Shaping a nanobody interface against a RelE/RelB antitoxin

The target is the antitoxin of a RelE/RelB toxin-antitoxin system from Thermoactinomycetaceae, or possibly one domain of it: MLMQPALSTDVRKNWSEFFDMVVRGKPQAVQRNRDLAMFIALPHMREILKRYRFTLEIIQEDDGSFTGELQEVDLMWNTDSIDQLKKILAQDLMEYARNYMEEFNLHFHSPNRRDHFPYVLHVLIHDNLVDIVKLIDGDLERT

The starting binder is a nanobody of 113 residues: QVQLQESGGGLVQAGGSLRLSCAASGNTYLVRNIGWYRQAPGKEREFVAAITYYGVTDYADSVKGRFTISRDNAKNTVYLQMNSLKPEDTAVYYCASVNRKYWGQGTQVTVSS

Predicted starting complex, target first:
Amino acid sequence: MLMQPALSTDVRKNWSEFFDMVVRGKPQAVQRNRDLAMFIALPHMREILKRYRFTLEIIQEDDGSFTGELQEVDLMWNTDSIDQLKKILAQDLMEYARNYMEEFNLHFHSPNRRDHFPYVLHVLIHDNLVDIVKLIDGDLERT
Amino acid sequence: QVQLQESGGGLVQAGGSLRLSCAASGNTYLVRNIGWYRQAPGKEREFVAAITYYGVTDYADSVKGRFTISRDNAKNTVYLQMNSLKPEDTAVYYCASVNRKYWGQGTQVTVSS
Repeated sequence: MLMQPALSTDVRKNWSEFFDMVVRGKPQAVQRNRDLAMFIALPHMREILKRYRFTLEIIQEDDGSFTGELQEVDLMWNTDSIDQLKKILAQDLMEYARNYMEEFNLHFHSPNRRDHFPYVLHVLIHDNLVDIVKLIDGDLERT
Repeated sequence: QVQLQESGGGLVQAGGSLRLSCAASGNTYLVRNIGWYRQAPGKEREFVAAITYYGVTDYADSVKGRFTISRDNAKNTVYLQMNSLKPEDTAVYYCASVNRKYWGQGTQVTVSS
């Protein structure tokens, strides 16, 4: 590994100083036996994850209803009222992201859902629904 | 291929309750998000309620507070609990994928006054 890891015993002995170096300095690797982990401050994680956004595609169905789909995570919703579409998709995205972490081994080891992980993580580092709505790109306006 | 099967319809007095079930089989990924729709004689099919796989719900204004949609993902089954039923709730009730591409055969609900 090109990054020099800190030994886990040294991190435990000097936890406060290590945490401060991560938050105020740079990402750090930690090694315990053969296992490696990384500590990354949230601002740096936000920089890594900022490109993982959601693309909302909307189509009008033959019956006049609207189907919206988040392309990156295969979440979709249909409604007669387009105004609620983005909100409901954002709510479902939050619940999907929570479930992904609750059942991490199930989702991450699924061939169809492994690639969802950075999107899921990007959702989970936010605080509320309003923030999640901001991650969804798409035009809800119609002429 | 995927199949949706409704059950639980019947005749009930006004003010009564019914619970509809929608069981999915086959390729259930295609029908993870399920809605209930209804059609009265001579009327257009209308939205009643829907639920995402992860439990987010939406309801038509006419049924809010009276109907509750729920699901059991282990059984691939979605339920519609219909309380305080009115004669105007009389219709054939269909479950469908929320993109409206896969439909059940329907179950009759009749509410007598």

The site spans strands and a neighboring helix of the target. The strands present T67, E69 and the stretch from D74 to T79, including the large hydrophobic side chains of M76 and W77. The helix presents I88, Q91, D92, E95, Y96 and N99, and loops add the acidic D63 and D80.

All structures and outcomes here are computed, and none is measured by experiment. Residues are numbered sequentially along each chain, not by an antibody scheme. Each variant is compared with its parent, the best design so far. The first parent is the starting nanobody, which has no reliable pose on the target.

1. Combining N33→Q in CDR1, T52→S in CDR2 and N99→S in CDR3 appears to improve predicted binding greatly. The binder now takes a defined pose. Its Q33 rests on target W77 and N78 and hydrogen bonds to the N78 backbone, while its S52 touches W77 and hydrogen bonds to target D92. These two polar side chains thus engage both strand and helix around one tryptophan. Binder S99 only grazes target E61, T67 and N78. This comparison alone cannot divide the credit, and all three mutations pass into the new parent.

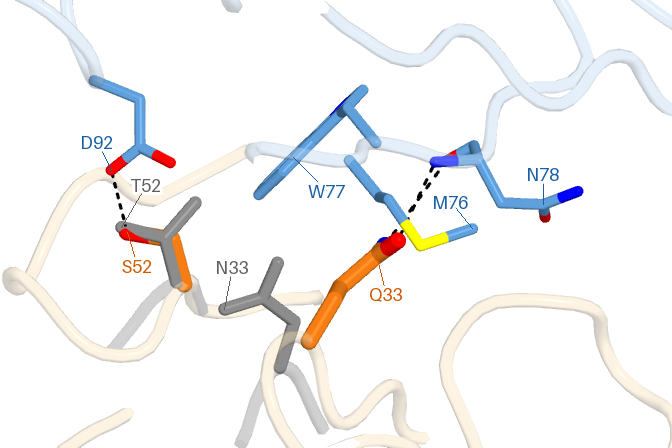
Binder T52→S and N33→Q beside target M76, W77, N78 and D92, with old side chains in gray, new ones in orange and target residues in blue. Dashes in these pictures mark polar contacts in a single prediction; the text follows the consensus of the predictions, so the two can differ.

2. Q33→N, applied to this parent, yields a looser predicted binder. Asparagine keeps the amide but is one methylene shorter. It still touches target W77, but bonds to the backbone of M76 instead of N78. Elsewhere, binder Y54 loses target L75 and binder R100 loses target S65. Glutamine's reach probably lets it bond to the strand while the other loops stay seated. Q33 stays.

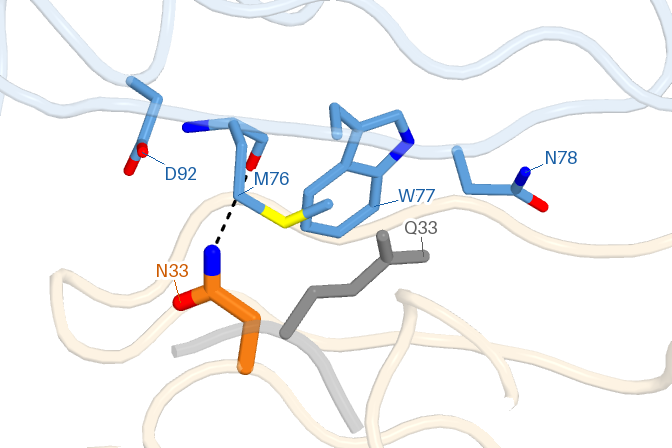
Binder Q33→N beside target M76, W77, N78 and D92.

3. The variant with Y29→F, A50→P and R100→Q is predicted to bind far less strongly than the parent. No reliable pose remains. In the parent, binder R100 forms salt bridges with target D63 and D80 and a hydrogen bond to N78, binder A50 lies against target W77, and binder Y29 brushes target D74. Neutral glutamine cannot make salt bridges, and proline may distort the backbone next to W77. Either could explain the loss, and none of the three mutations is kept.

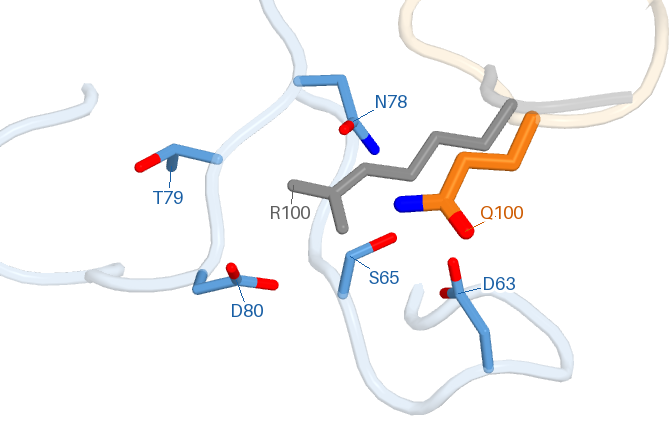
Binder R100→Q, overlaid on the parent's pose, with target D63, S65, N78 and D80.

4. Y54→H: a much worse binder, by prediction. The parent's Y54, in CDR2, lies against target L75, E95, Y96 and N99, whereas the variant cannot be placed with confidence. Histidine is aromatic too, but its smaller, more polar ring probably covers this patch less well.

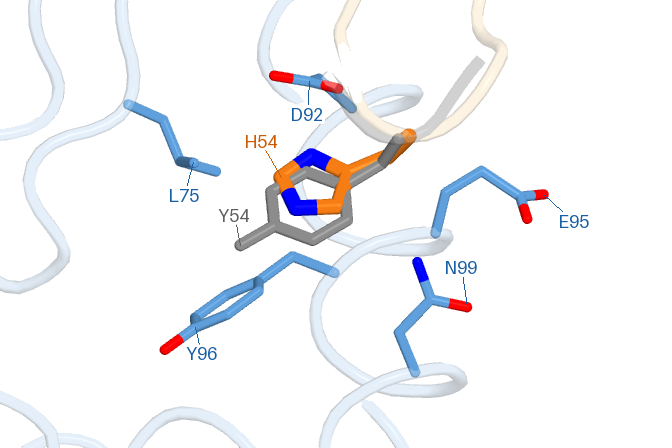
Binder Y54→H beside target L75, E95, Y96 and N99.

5. If you make I51→F, Y54→L and S99→K in this binder, predicted binding drops sharply. The pose becomes uncertain. In the parent, I51 only skims target W77 and S99 sits at the margin, so losing the broad contact of Y54 is a plausible cause: leucine is hydrophobic but has no flat ring. The bulkier residues at binder positions 51 and 99 may also contribute.

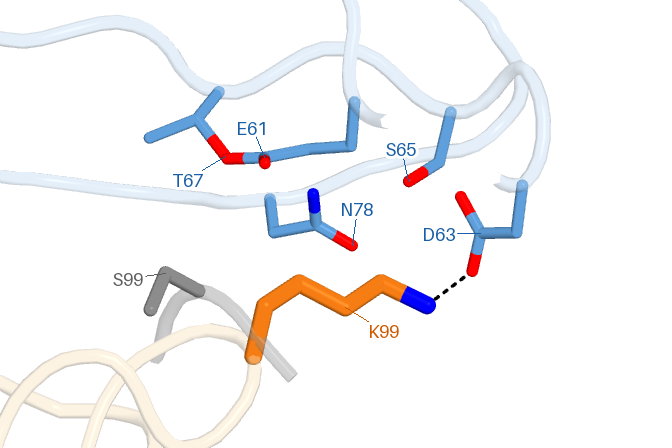
Binder S99→K beside target E61, D63, S65, T67 and N78.

6. Modeling suggests that S52→L, Y54→M and V56→W together loosen binding greatly relative to the parent. The variant has no dependable pose. All three binder positions face the target helix, with V56 resting on target Q91 and D92. Leucine cannot repeat serine's hydrogen bond to D92, methionine lacks tyrosine's ring, and tryptophan may crowd the helix. Their effects cannot be separated here.

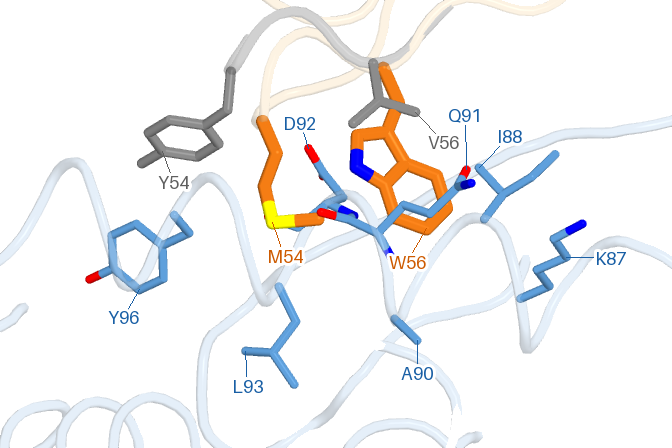
Binder Y54→M and V56→W, overlaid on the parent's pose, with target I88, Q91, D92 and Y96.

7. Pairing I51→D with V56→L appears to impair predicted binding severely. Again the model cannot settle on a placement. Binder I51 hardly meets the target, so a charge there may act by disturbing the nanobody's own packing beneath CDR2. The longer leucine might also fit poorly where valine meets target Q91 and D92.

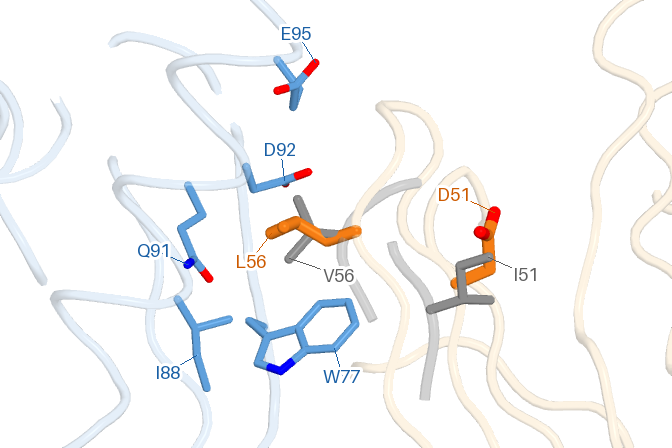
Binder V56→L and I51→D beside target W77, I88, Q91 and D92.

8. D58→F yields a far looser binder in the computation. Binder D58 touches target W77 in the parent, and with phenylalanine no convincing pose is found. A ring beside a tryptophan does not guarantee stacking, and this position may need a polar or less bulky group. The parent is still variant 1.

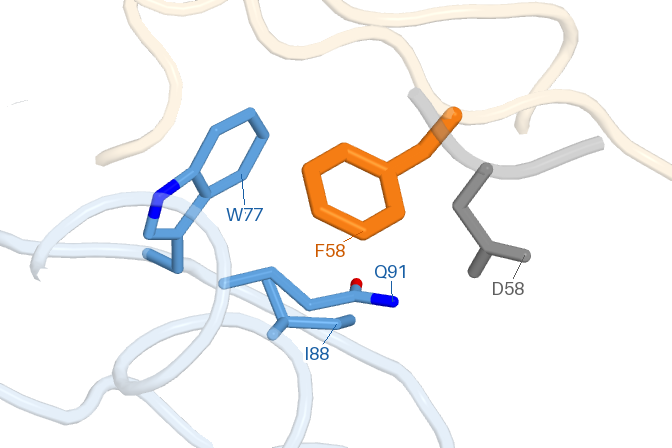
Binder D58→F beside target W77, I88 and Q91.

9. The Y54→K variant is expected to bind much less strongly than the parent. Lysine could in principle pair with target E95, yet no well-defined complex emerges. As with histidine, the likely problem is the loss of tyrosine's broad face against target L75 and Y96, which a thin, charged chain replaces poorly.

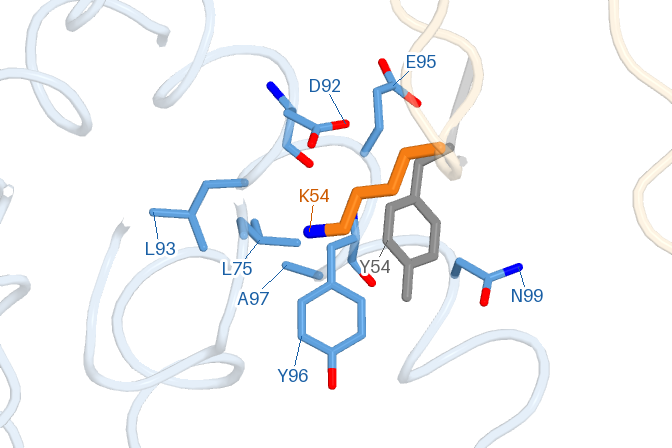
Binder Y54→K, overlaid on the parent's pose, with target L75, D92, E95, Y96 and N99.

10. Q33→G, V56→T and V98→I: a far worse predicted binder. Its position on the target is unresolved. Glycine removes the side chain that reaches target W77 and N78, threonine brings a hydroxyl to the contact with target Q91 and D92, and isoleucine enlarges the CDR3 residue lying on target M76. Variant 2 makes the loss of Q33 a reasonable suspect, though it is not isolated here.

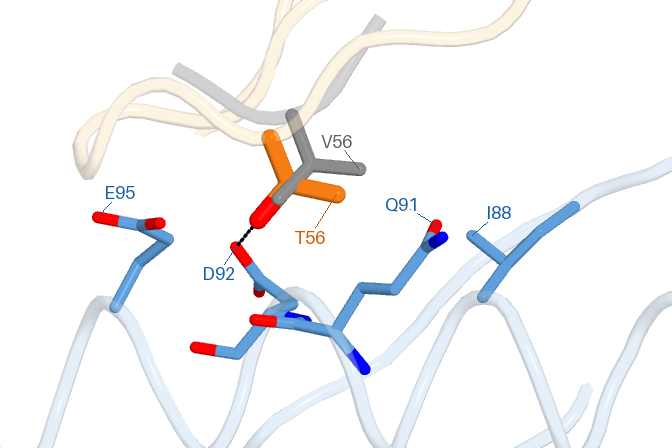
Binder V56→T beside target I88, Q91, D92 and E95.

11. If you make S99→N, restoring the starting residue, predicted binding goes up. Binder N99 only brushes target E61 and T67, so its own contacts do not explain the gain. The effect may be indirect: binder Y29 gains a hydrogen bond to target E69 and binder V98 reaches target W77, although Q33 gives up its packing against target N78 while keeping the backbone bond. Variant 1 therefore seems to have improved despite its serine at 99. This variant becomes the parent.

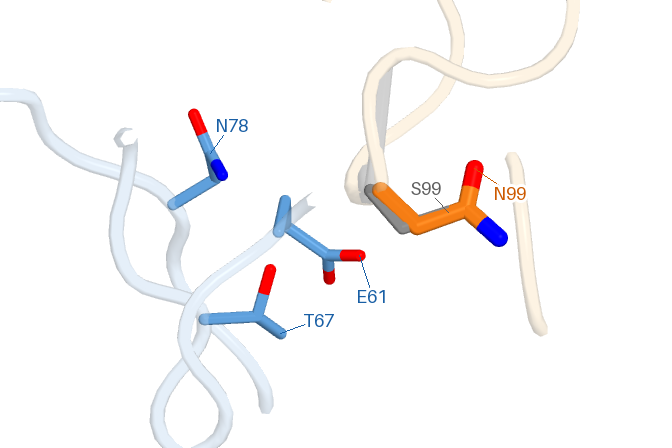
Binder S99→N beside target E61, T67 and N78.

12. The model suggests that Y54→R with N99→S loosens binding greatly versus the parent. No trustworthy pose survives. Serine at binder position 99 is the less favored choice, but it supports a defined complex in variant 1, from which this sequence differs only by R54. That points to the arginine, and suggests again that a positive charge near target E95 cannot stand in for tyrosine.

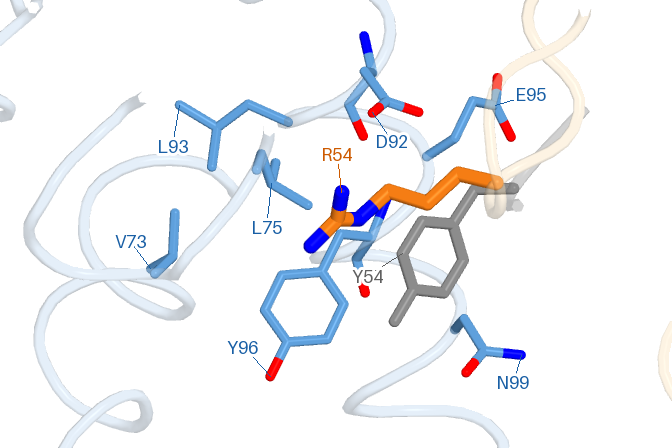
Binder Y54→R, overlaid on the parent's pose, with target L75, D92, E95, Y96 and N99.

13. K101→I appears to impair modeled binding severely. Binder K101, in CDR3, makes only a glancing contact with target E61, yet the variant has no reliable placement. So small a contact does not account for so large an effect. Lysine may offer longer-range attraction to this acidic surface, or help the loop keep its shape.

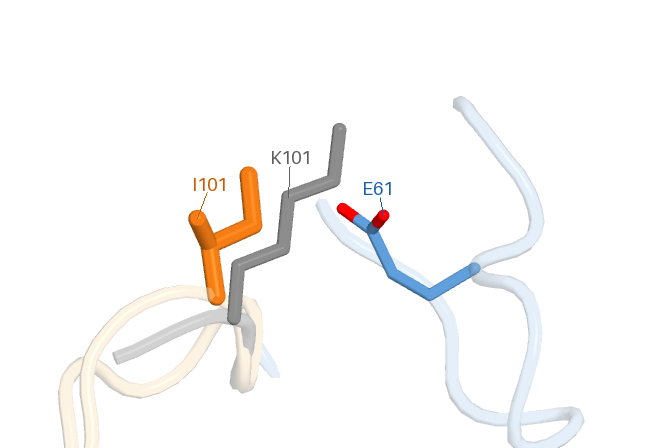
Binder K101→I, overlaid on the parent's pose, with target E61.

14. Q33→N, V56→T and D58→N, applied together, yield a much looser predicted binder. The pose shifts. Binder N33 bonds to the backbone of target M76, as in variant 2. T56 leaves target Q91 and D92, both it and N58 only graze target W77, and binder S52 loses its bond to D92. Binder Y29 trades target E69 and M76 for Y96, R113 and the V73 backbone. These new contacts apparently cannot repay the loss of those around W77 and D92.

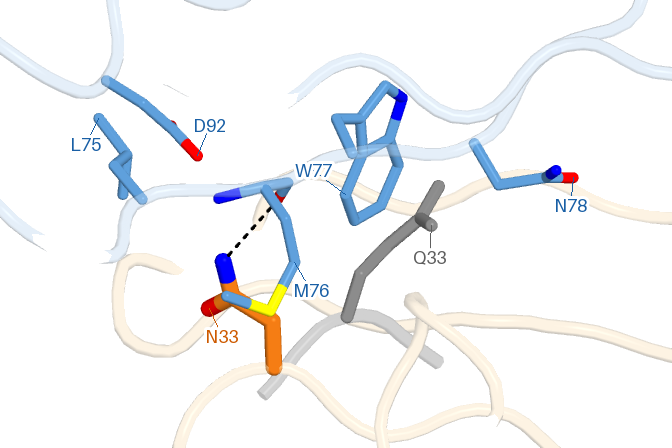
Binder Q33→N beside target L75, M76, W77, N78 and D92.

15. The variant with Y29→F and Q33→A is computed to bind far less strongly than the parent. Each mutation removes a hydrogen bond. Binder F29 lacks the hydroxyl for target E69 and no longer rests on D74 or M76, while A33 touches target W77 but cannot bond to the N78 backbone. Binder D58 also loses W77, and R100 loses target S65 and its salt bridge with D80. New contacts from binder R32 to the target D74 backbone and from binder N99 to target M76 do not compensate. The parent remains variant 11.

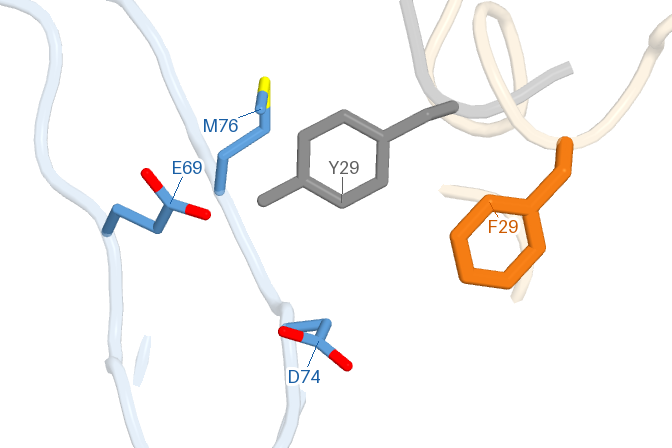
Binder Y29→F beside target E69, D74 and M76.

16. D58→E and V98→Y: a better predicted binder. Where D58 simply touches target W77, E58 hydrogen bonds to W77 and T79 and lies against W77 and I88, plausibly because the extra methylene carries the carboxylate within reach. Binder Y98 covers target T67 and M76, where valine meets M76 and W77. Binder R32 also gains a bond to the target D74 backbone, and Q33 packs against target N78 again. Neither mutation is tested alone, and both are kept.

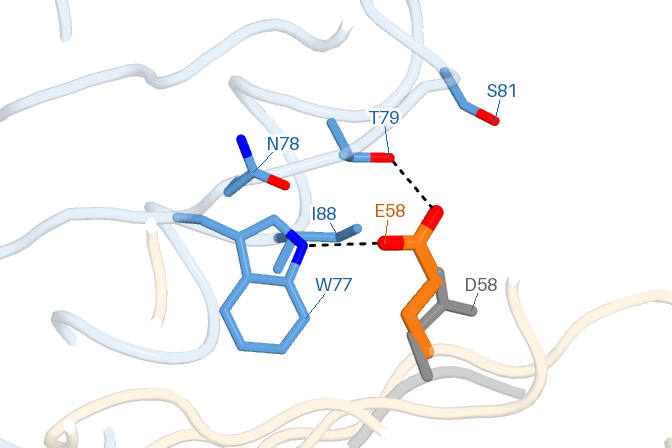
Binder D58→E beside target W77, N78, T79, S81 and I88.

The best design is variant 16, which differs from the start by N33→Q, T52→S, D58→E and V98→Y. It has a confidently modeled interface and is predicted to bind far better than the start.

Its sequence is: QVQLQESGGGLVQAGGSLRLSCAASGNTYLVRQIGWYRQAPGKEREFVAAISYYGVTEYADSVKGRFTISRDNAKNTVYLQMNSLKPEDTAVYYCASYNRKYWGQGTQVTVSS

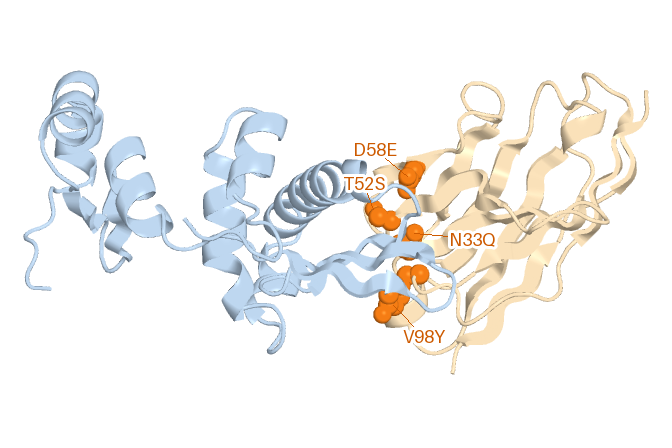
The whole final complex, with the target in pale blue, the binder in pale orange and the side chains that differ from the start as orange spheres.

The predictions favor a binder that surrounds target W77 and makes hydrogen bonds on either side of it. Binder positions 33, 50, 52 and 58 do this work: a glutamine long enough to reach the target N78 backbone, a small alanine against the ring, a serine for target D92 and a glutamate for target W77 and T79. Of these choices, Q33 has the most direct support, while the others rest on modeled contacts and combined mutations.

Against the target helix, the predictions favor a tyrosine at binder position 54 and, less certainly, a compact valine at 56. Along the strands and loops, the best model has binder R32 bonding to the target D74 backbone, the aromatic Y98 over target T67 and M76, and the positive R100 paired with target D80. Binder N99 and K101 are also favored, despite scarcely touching the target.

The predictions argue against shortening binder Q33, replacing Y54 with a smaller or positively charged residue, placing phenylalanine at 58, or exchanging K101 for isoleucine. Combinations that add bulk to CDR2 or remove the polar ends of Y29 and R100 also fare poorly. On this target, the modeled interface seems to depend as much on the reach of a side chain as on its chemical class.